Engineer: An arginine flanked by leucines and phenylalanines marks this site on the DUF4267 domain-containing protein from Actinomycetes. The binder is a 64-residue minibinder.

Target sequence: MATAPASNRPVSVYLLAGIRLVNGAAGLLAPDLLIRRFDPDRDPPSPAAIYAFRLFGIRTILLGLDLLTHSGERLRDDLRDGILIHGSDTATAATLGMHGHVPPRTAVMTTLISAVNTALSVSATASLANSSEDERT

Starting binder: GKKDKLYKIVYLVLQAAATAKLKKNPWLMRITIEVTEKIIEEIDDPEIIEILEEIIEALEEELQ

A model of the two together, with the target as the first chain:
Amino acid sequence: MATAPASNRPVSVYLLAGIRLVNGAAGLLAPDLLIRRFDPDRDPPSPAAIYAFRLFGIRTILLGLDLLTHSGERLRDDLRDGILIHGSDTATAATLGMHGHVPPRTAVMTTLISAVNTALSVSATASLANSSEDERT
Amino acid sequence: GKKDKLYKIVYLVLQAAATAKLKKNPWLMRITIEVTEKIIEEIDDPEIIEILEEIIEALEEELQ
């Protein structure tokens, strides 16, 4: 066997990476699709919103690629960062929805997506911690 | 309202800026700065512009 096993990553890491890459690609390549989900009144998307969703897309793709290309301590750091990032996203989305700053449907969808990403980050972190412990014993 | 949509734009910029800072990625920092400057050109709300300019300043300090 000429190559070491490249990825024994937990399923939750692959799921999180997949969600990041899909959402990132949508933001970068099809921002109007995402904007229409948040602004159903069918007005043309503003240039500011287009730029903002494309920026979100770029950073989300990079986060997804990190999960597929990093290993060991770097991967653990990436997952820890993701808990903070997605947890903060979830809290902000929930707060905005509770105060009526966004339509209730949008607030629920955004909060659920962010909560799923947070849960996957926690699950992946726990799975990696267990794997490291097994290697030491 | 209109202000709520502007806060969503700020939130998206903050997500990118926070990611760039946490990952210590100067390429993402520079892209975030440039895209945020383009966003500011399309907004006529001075409170939102001030918030976005503060995000840019924070990233520029990090790039030093």

How do they meet?

Analyst: Structures and outcomes here are all computed, with nothing measured. The binder's A16, T19 and L28 surround that arginine, the target's R59. The binder's first helix crosses the target's F53 and F56 and reaches several aspartates, while its second lies along the target's Y51, L55 and L62.

Engineer: Is binding lost with Y11→H?

Analyst: No, it's predicted to be preserved. Histidine, like tyrosine, hydrogen-bonds to the target's D89 and rests against T92, so a smaller polar ring seems adequate. With no gain, the start remains the best design so far.

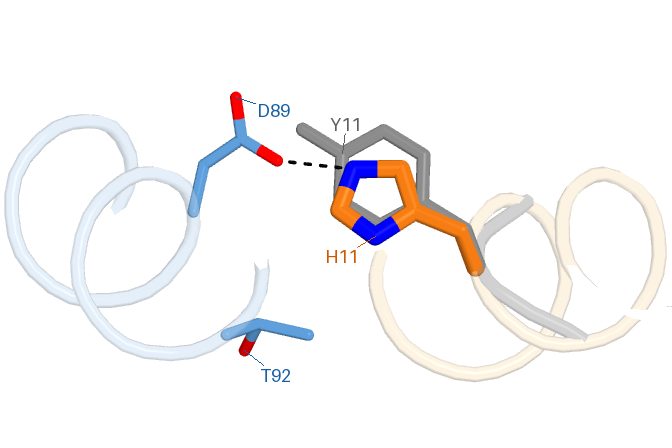
Y11→H beside the target's D89 and T92, with the old side chain overlaid in gray, the new one in orange and target residues in blue. Throughout, dashed lines are the polar contacts of just the one model drawn; the text counts only contacts that most of the models share.

Engineer: Give me a call on I9→M + K23→R: keep, cut, or indifferent?

Analyst: Cut; predicted binding worsens sharply. In the first helix, I9 sits against the target's A48, A49 and A52, and K23 forms salt bridges with the target's D66, D78 and D81. The variant has no reliable placement. Arginine keeps the charge, so shape may matter, but either swap could be responsible.

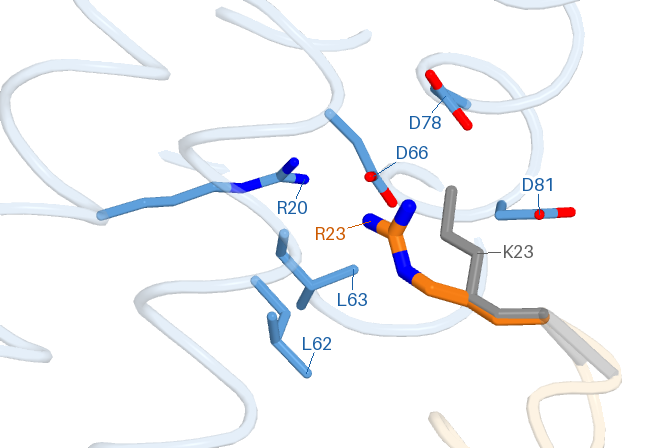
K23→R on the earlier pose, near the target's D66, D78 and D81.

Engineer: How does I39→F look for binding?

Analyst: Poor; modelled binding deteriorates badly. I39, in the second helix, fits against the target's A48, Y51 and A52. With phenylalanine the binder's position becomes uncertain, suggesting that the ring is too bulky for that spot.

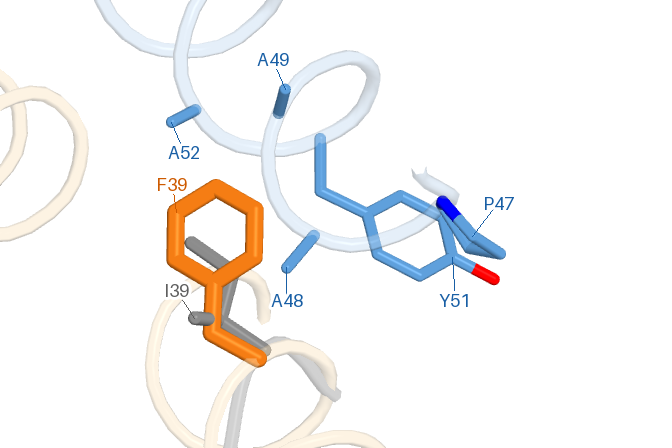
I39→F on the earlier pose, with the target's A48, Y51 and A52.

Engineer: Is binding lost with L22→R + K23→Y?

Analyst: Yes, predicted binding declines steeply, and no dependable complex emerges. The binder's L22 covers the target's I85, next to the lysine's salt bridges. Putting charge on a greasy contact while removing it from an acidic cluster plausibly mismatches both.

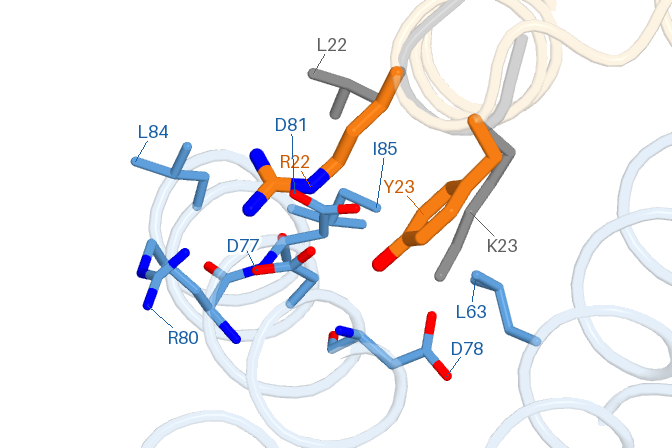
L22→R + K23→Y on the earlier pose, near the target's D78, D81 and I85.

Engineer: Your call on N25→L + I43→W: keep, cut, or indifferent?

Analyst: Cut; computed binding is much worse. Both are binder loop positions: N25 grazes the target's L62, and I43 leans on its A48. Neither replacement holds a contact, and the binder's L28 loses the target's L62. New contacts from the binder's K5 and E42 apparently cannot compensate.

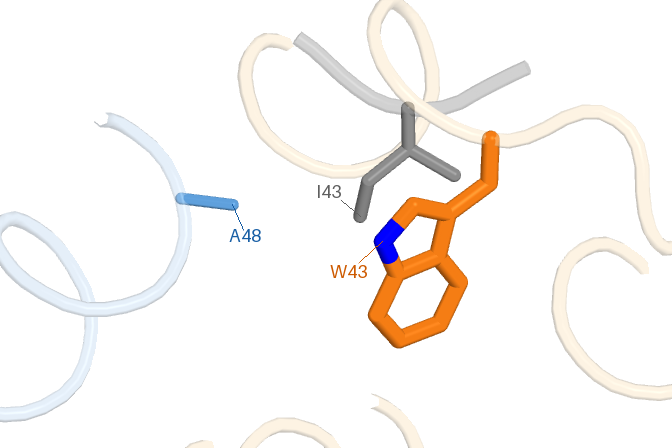
I43→W with the target's A48.

Engineer: How does Y11→R + V13→I + I31→A look?

Analyst: Poor; expected binding falls a long way, with no trustworthy pose. The binder's V13 and I31 only brush the target's L55, whereas Y11 engages the target's D89 and T92. Arginine might pair with an aspartate yet miss the ring's packing, though these swaps can't be judged separately.

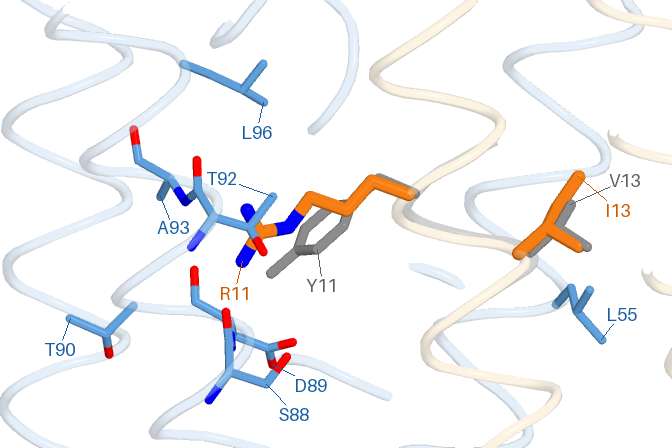
Y11→R + V13→I on the earlier pose, with the target's L55, D89 and T92.

Engineer: Is binding lost with K8→L?

Analyst: No, the prediction is a gain. This first-helix lysine hardly reaches the target's F38, while leucine settles against both F38 and F53. An aromatic patch may be a poor home for that lysine. Although the binder's Q15 loses its hydrogen bond to the target's D89, this becomes the best design so far.

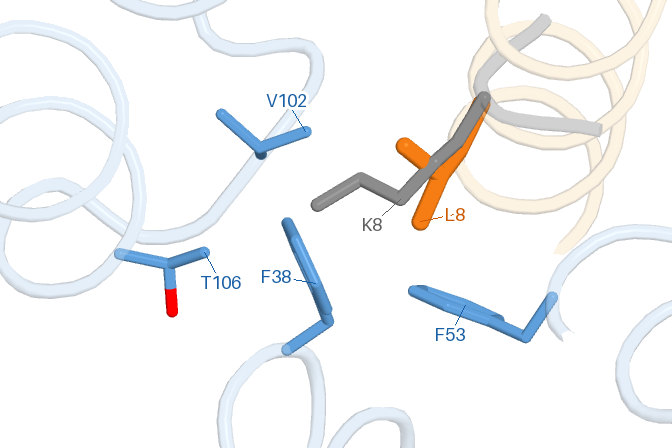
K8→L beside the target's F38 and F53.

Engineer: Give me a call on D4→Q + A18→T + I31→L.

Analyst: Keep; predicted binding improves. In the first helix, Q4 trades a hydrogen bond to the target's H101 for one to the G100 backbone and lies along loop residues H101, V102 and P103. T18 just grazes the target's S88. In the second helix, L31 turns light contact with the target's L55 and I58 into packing. Broader coverage may explain the gain, and all three swaps carry forward together.

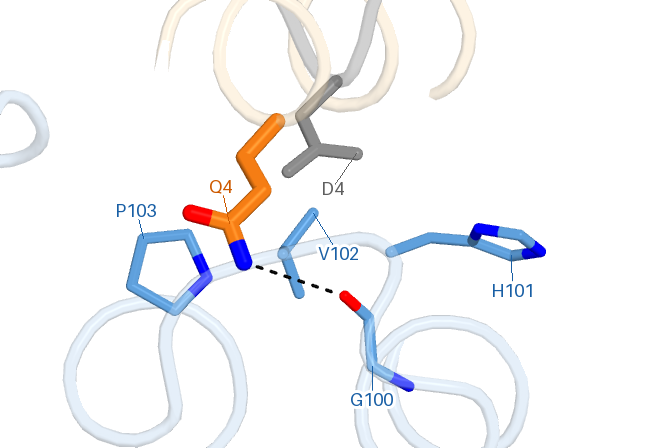
D4→Q with the target's G100, H101, V102 and P103.

Engineer: How does Q15→M look for binding?

Analyst: Poor; modelled binding deteriorates severely. Midway along the first helix, Q15 lies against the target's R59 and, in the best design so far, hydrogen-bonds to D89 again. Methionine gives no settled pose. It is similar in length but cannot donate that bond, so polarity probably matters between these charges.

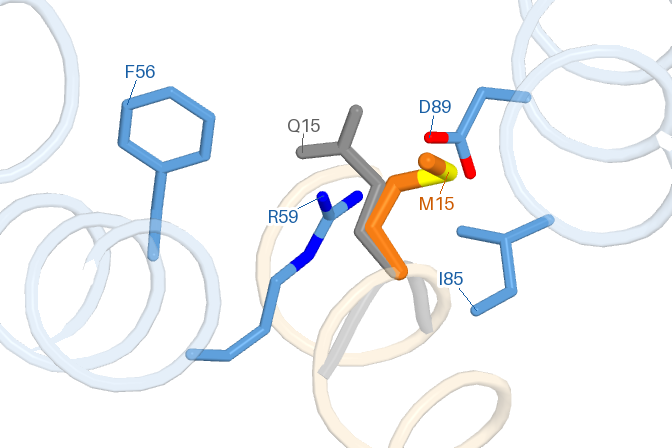
Q15→M on the earlier pose, with the target's F56, R59 and D89.

Engineer: Is binding lost with N25→R + L31→N + K38→Q?

Analyst: No, it's preserved in the prediction. R25 gains a salt bridge to the target's D66, N31 loosens the hold on the target's L55 and I58, and Q38 meets the target's Y51 as lysine does. Gains and losses may cancel, and none of these swaps is kept.

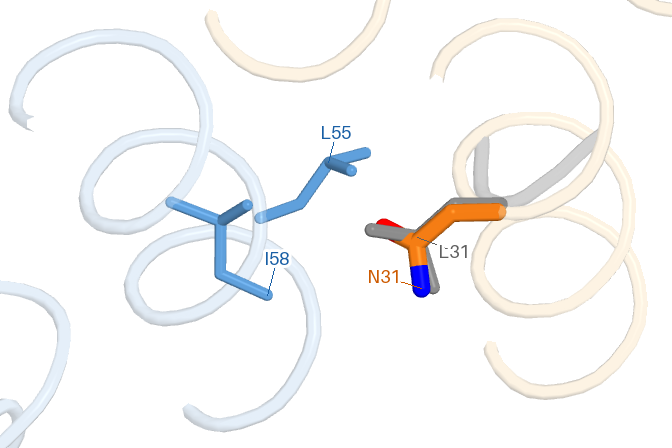
L31→N beside the target's L55 and I58.

Engineer: Keep, cut, or indifferent on K23→H + N25→L + V35→L?

Analyst: Cut; computed binding worsens greatly, and the binder can't be placed reliably. Histidine, shorter and mostly neutral, is unlikely to replace K23's salt bridges. But the binder also changes V35, which rests on the target's Y51 and L55, and the lightly engaged N25, so the cause stays open.

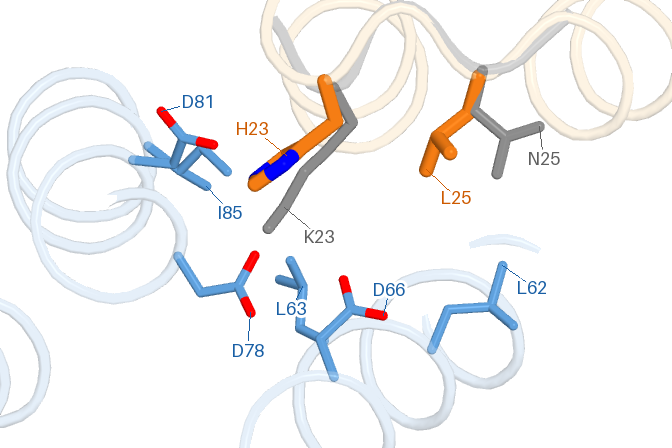
K23→H + N25→L on the earlier pose, near the target's L62, D66, D78 and D81.

Engineer: How does Y11→L + V35→F look?

Analyst: Poor; predicted binding drops heavily, leaving no credible pose. The binder's Y11 now bonds to the target's D89 backbone and touches T92, A93, L96 and T110. Leucine's side chain cannot make that bond, and phenylalanine may crowd the target's Y51 and L55.

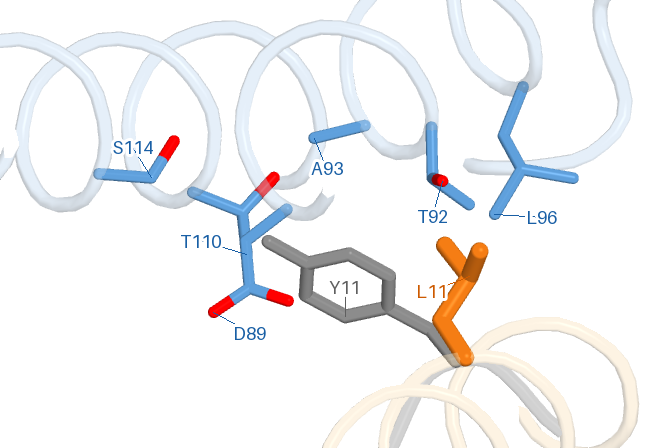
Y11→L on the earlier pose, among the target's D89, T92, A93 and L96.

Engineer: Is binding lost with T19→E?

Analyst: Yes, modelled binding declines sharply. This first-helix threonine hydrogen-bonds to the target's R59 and nestles against L63 and I85. Glutamate keeps those neighbours and makes a salt bridge with R59, so the contacts don't explain the loss. One possibility is the cost of burying a charge.

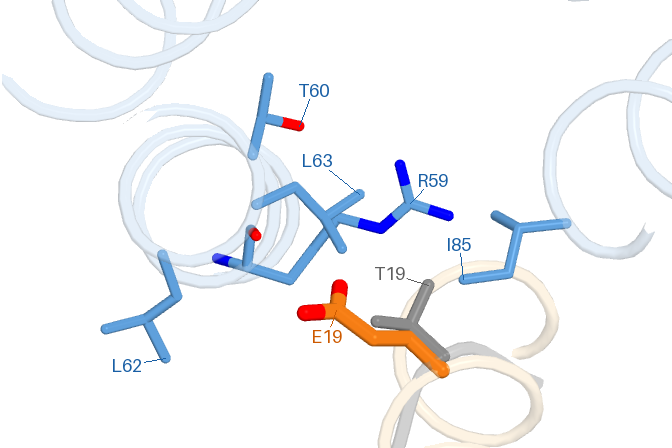
T19→E with the target's R59, L63 and I85.

Engineer: Give me a call on L8→F + E42→R.

Analyst: Cut; expected binding is far worse, and the arrangement is uncertain. L8 meets the target's F38 and F53, while E42, ending the second helix, meets the target's P47 and A48. The larger ring, the charge reversal or both could be at fault.

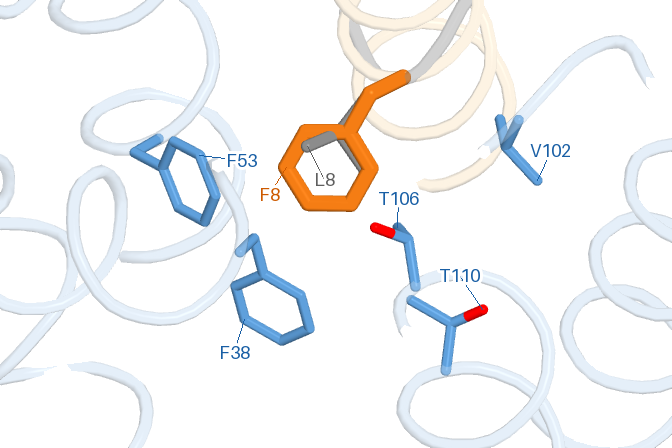
L8→F on the earlier pose, beside the target's F38 and F53.

Engineer: How does Q15→Y + K23→Y + K38→F look for binding?

Analyst: Poor; predicted binding deteriorates greatly, without a convincing complex. Rings replace the side chains that meet the target's D89, its aspartate cluster and its Y51. Lost polar pairing is a plausible cause, though no swap is isolated.

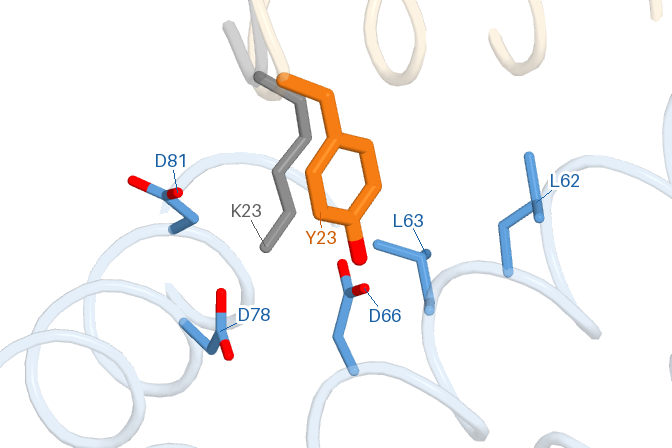
K23→Y on the earlier pose, facing the target's D66, D78 and D81.

Engineer: Is binding lost with G1→S + L22→V?

Analyst: No, computed binding improves. At the binder's tip, serine gives up a faint contact with the target's D41. V22 keeps the target's D81 and I85 but drops L84. The contacts offer no clear reason for the gain. Both swaps join the best design so far.

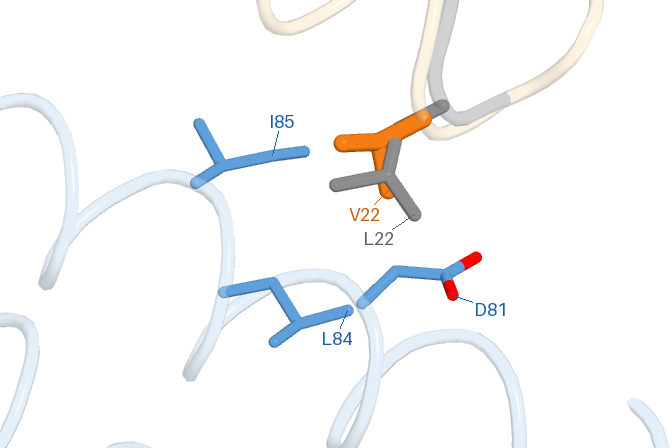
L22→V with the target's D81, L84 and I85.

Engineer: Your call on Y7→T + T32→L: keep, cut, or indifferent?

Analyst: Cut; predicted binding worsens drastically, and no firm pose remains. Y7, in the first helix, leans on the target's H101, and T32, in the second, on the target's L55. Shrinking one may remove support, while enlarging the other may crowd the interface.

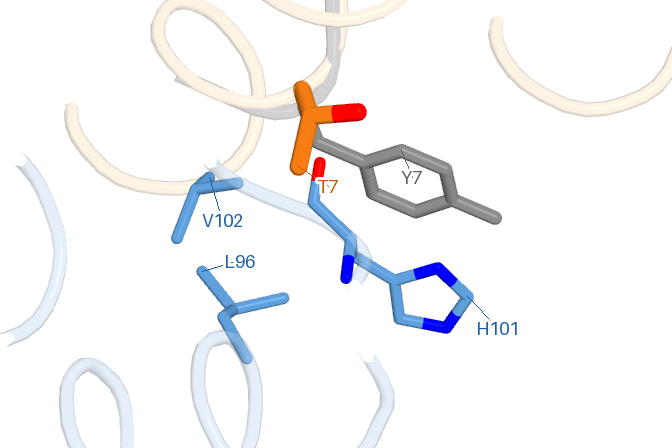
Y7→T on the earlier pose, near the target's L96, H101 and V102.

Engineer: How does L8→E look for binding?

Analyst: Unremarkable, with modelled binding about unchanged, so leucine stays. Glutamate leaves the target's F38 and F53 for T106. That suggests the earlier gain here owes more to removing lysine than to leucine's packing.

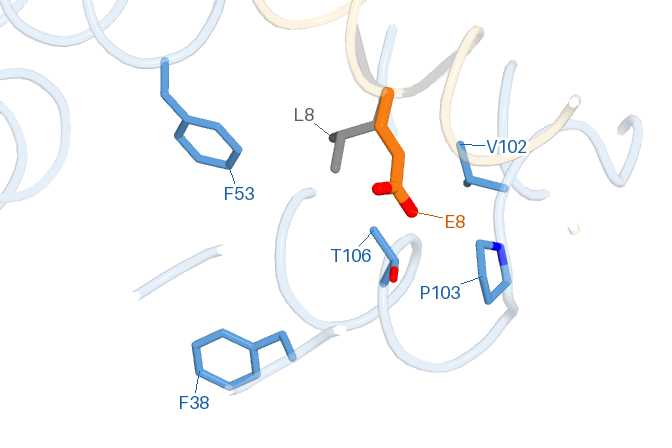
L8→E with the target's F38, F53 and T106.

Engineer: Which design ranks highest overall?

Analyst: The one carrying G1→S + D4→Q + K8→L + A18→T + L22→V + I31→L. It is predicted to bind far better than the start, with a confidently modelled interface.

Its sequence: SKKQKLYLIVYLVLQAATTAKVKKNPWLMRLTIEVTEKIIEEIDDPEIIEILEEIIEALEEELQ

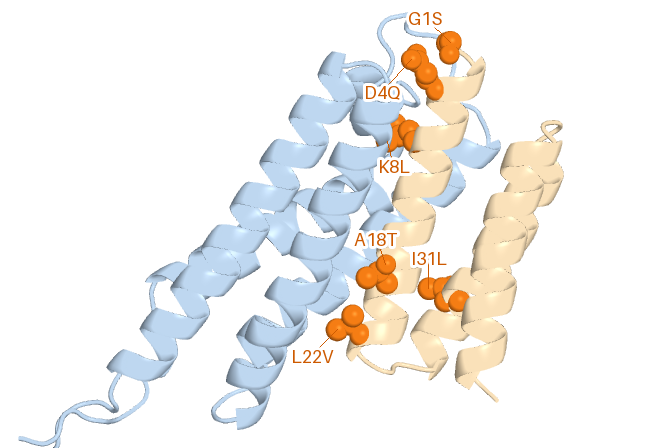
The whole final complex, with the target pale blue, the binder pale orange and side chains that differ from the start as orange spheres.

Engineer: What does this target want from a binder?

Analyst: The predictions favor a snug hydrophobic face with well-placed polar groups. The binder's I9, L12, W27, L28, L31, V35 and I39 cover the target's helical surface from A48 to L62. On the polar side, they favor glutamine at binder position 15 and tyrosine or histidine at 11 for the target's D89, and a small neutral threonine at 19 beside the target's R59. Lysine at 23 suits the target's D66, D78 and D81: every design replacing it fares far worse, though always alongside other swaps. Binder position 8 accepts leucine or glutamate, while Q4, V22 and L31 are favored only as parts of combined changes.

The predictions argue against lysine at binder position 8, methionine at 15, glutamate at 19 despite its salt bridge, and phenylalanine at 39, where the target's alanines seem to leave little room.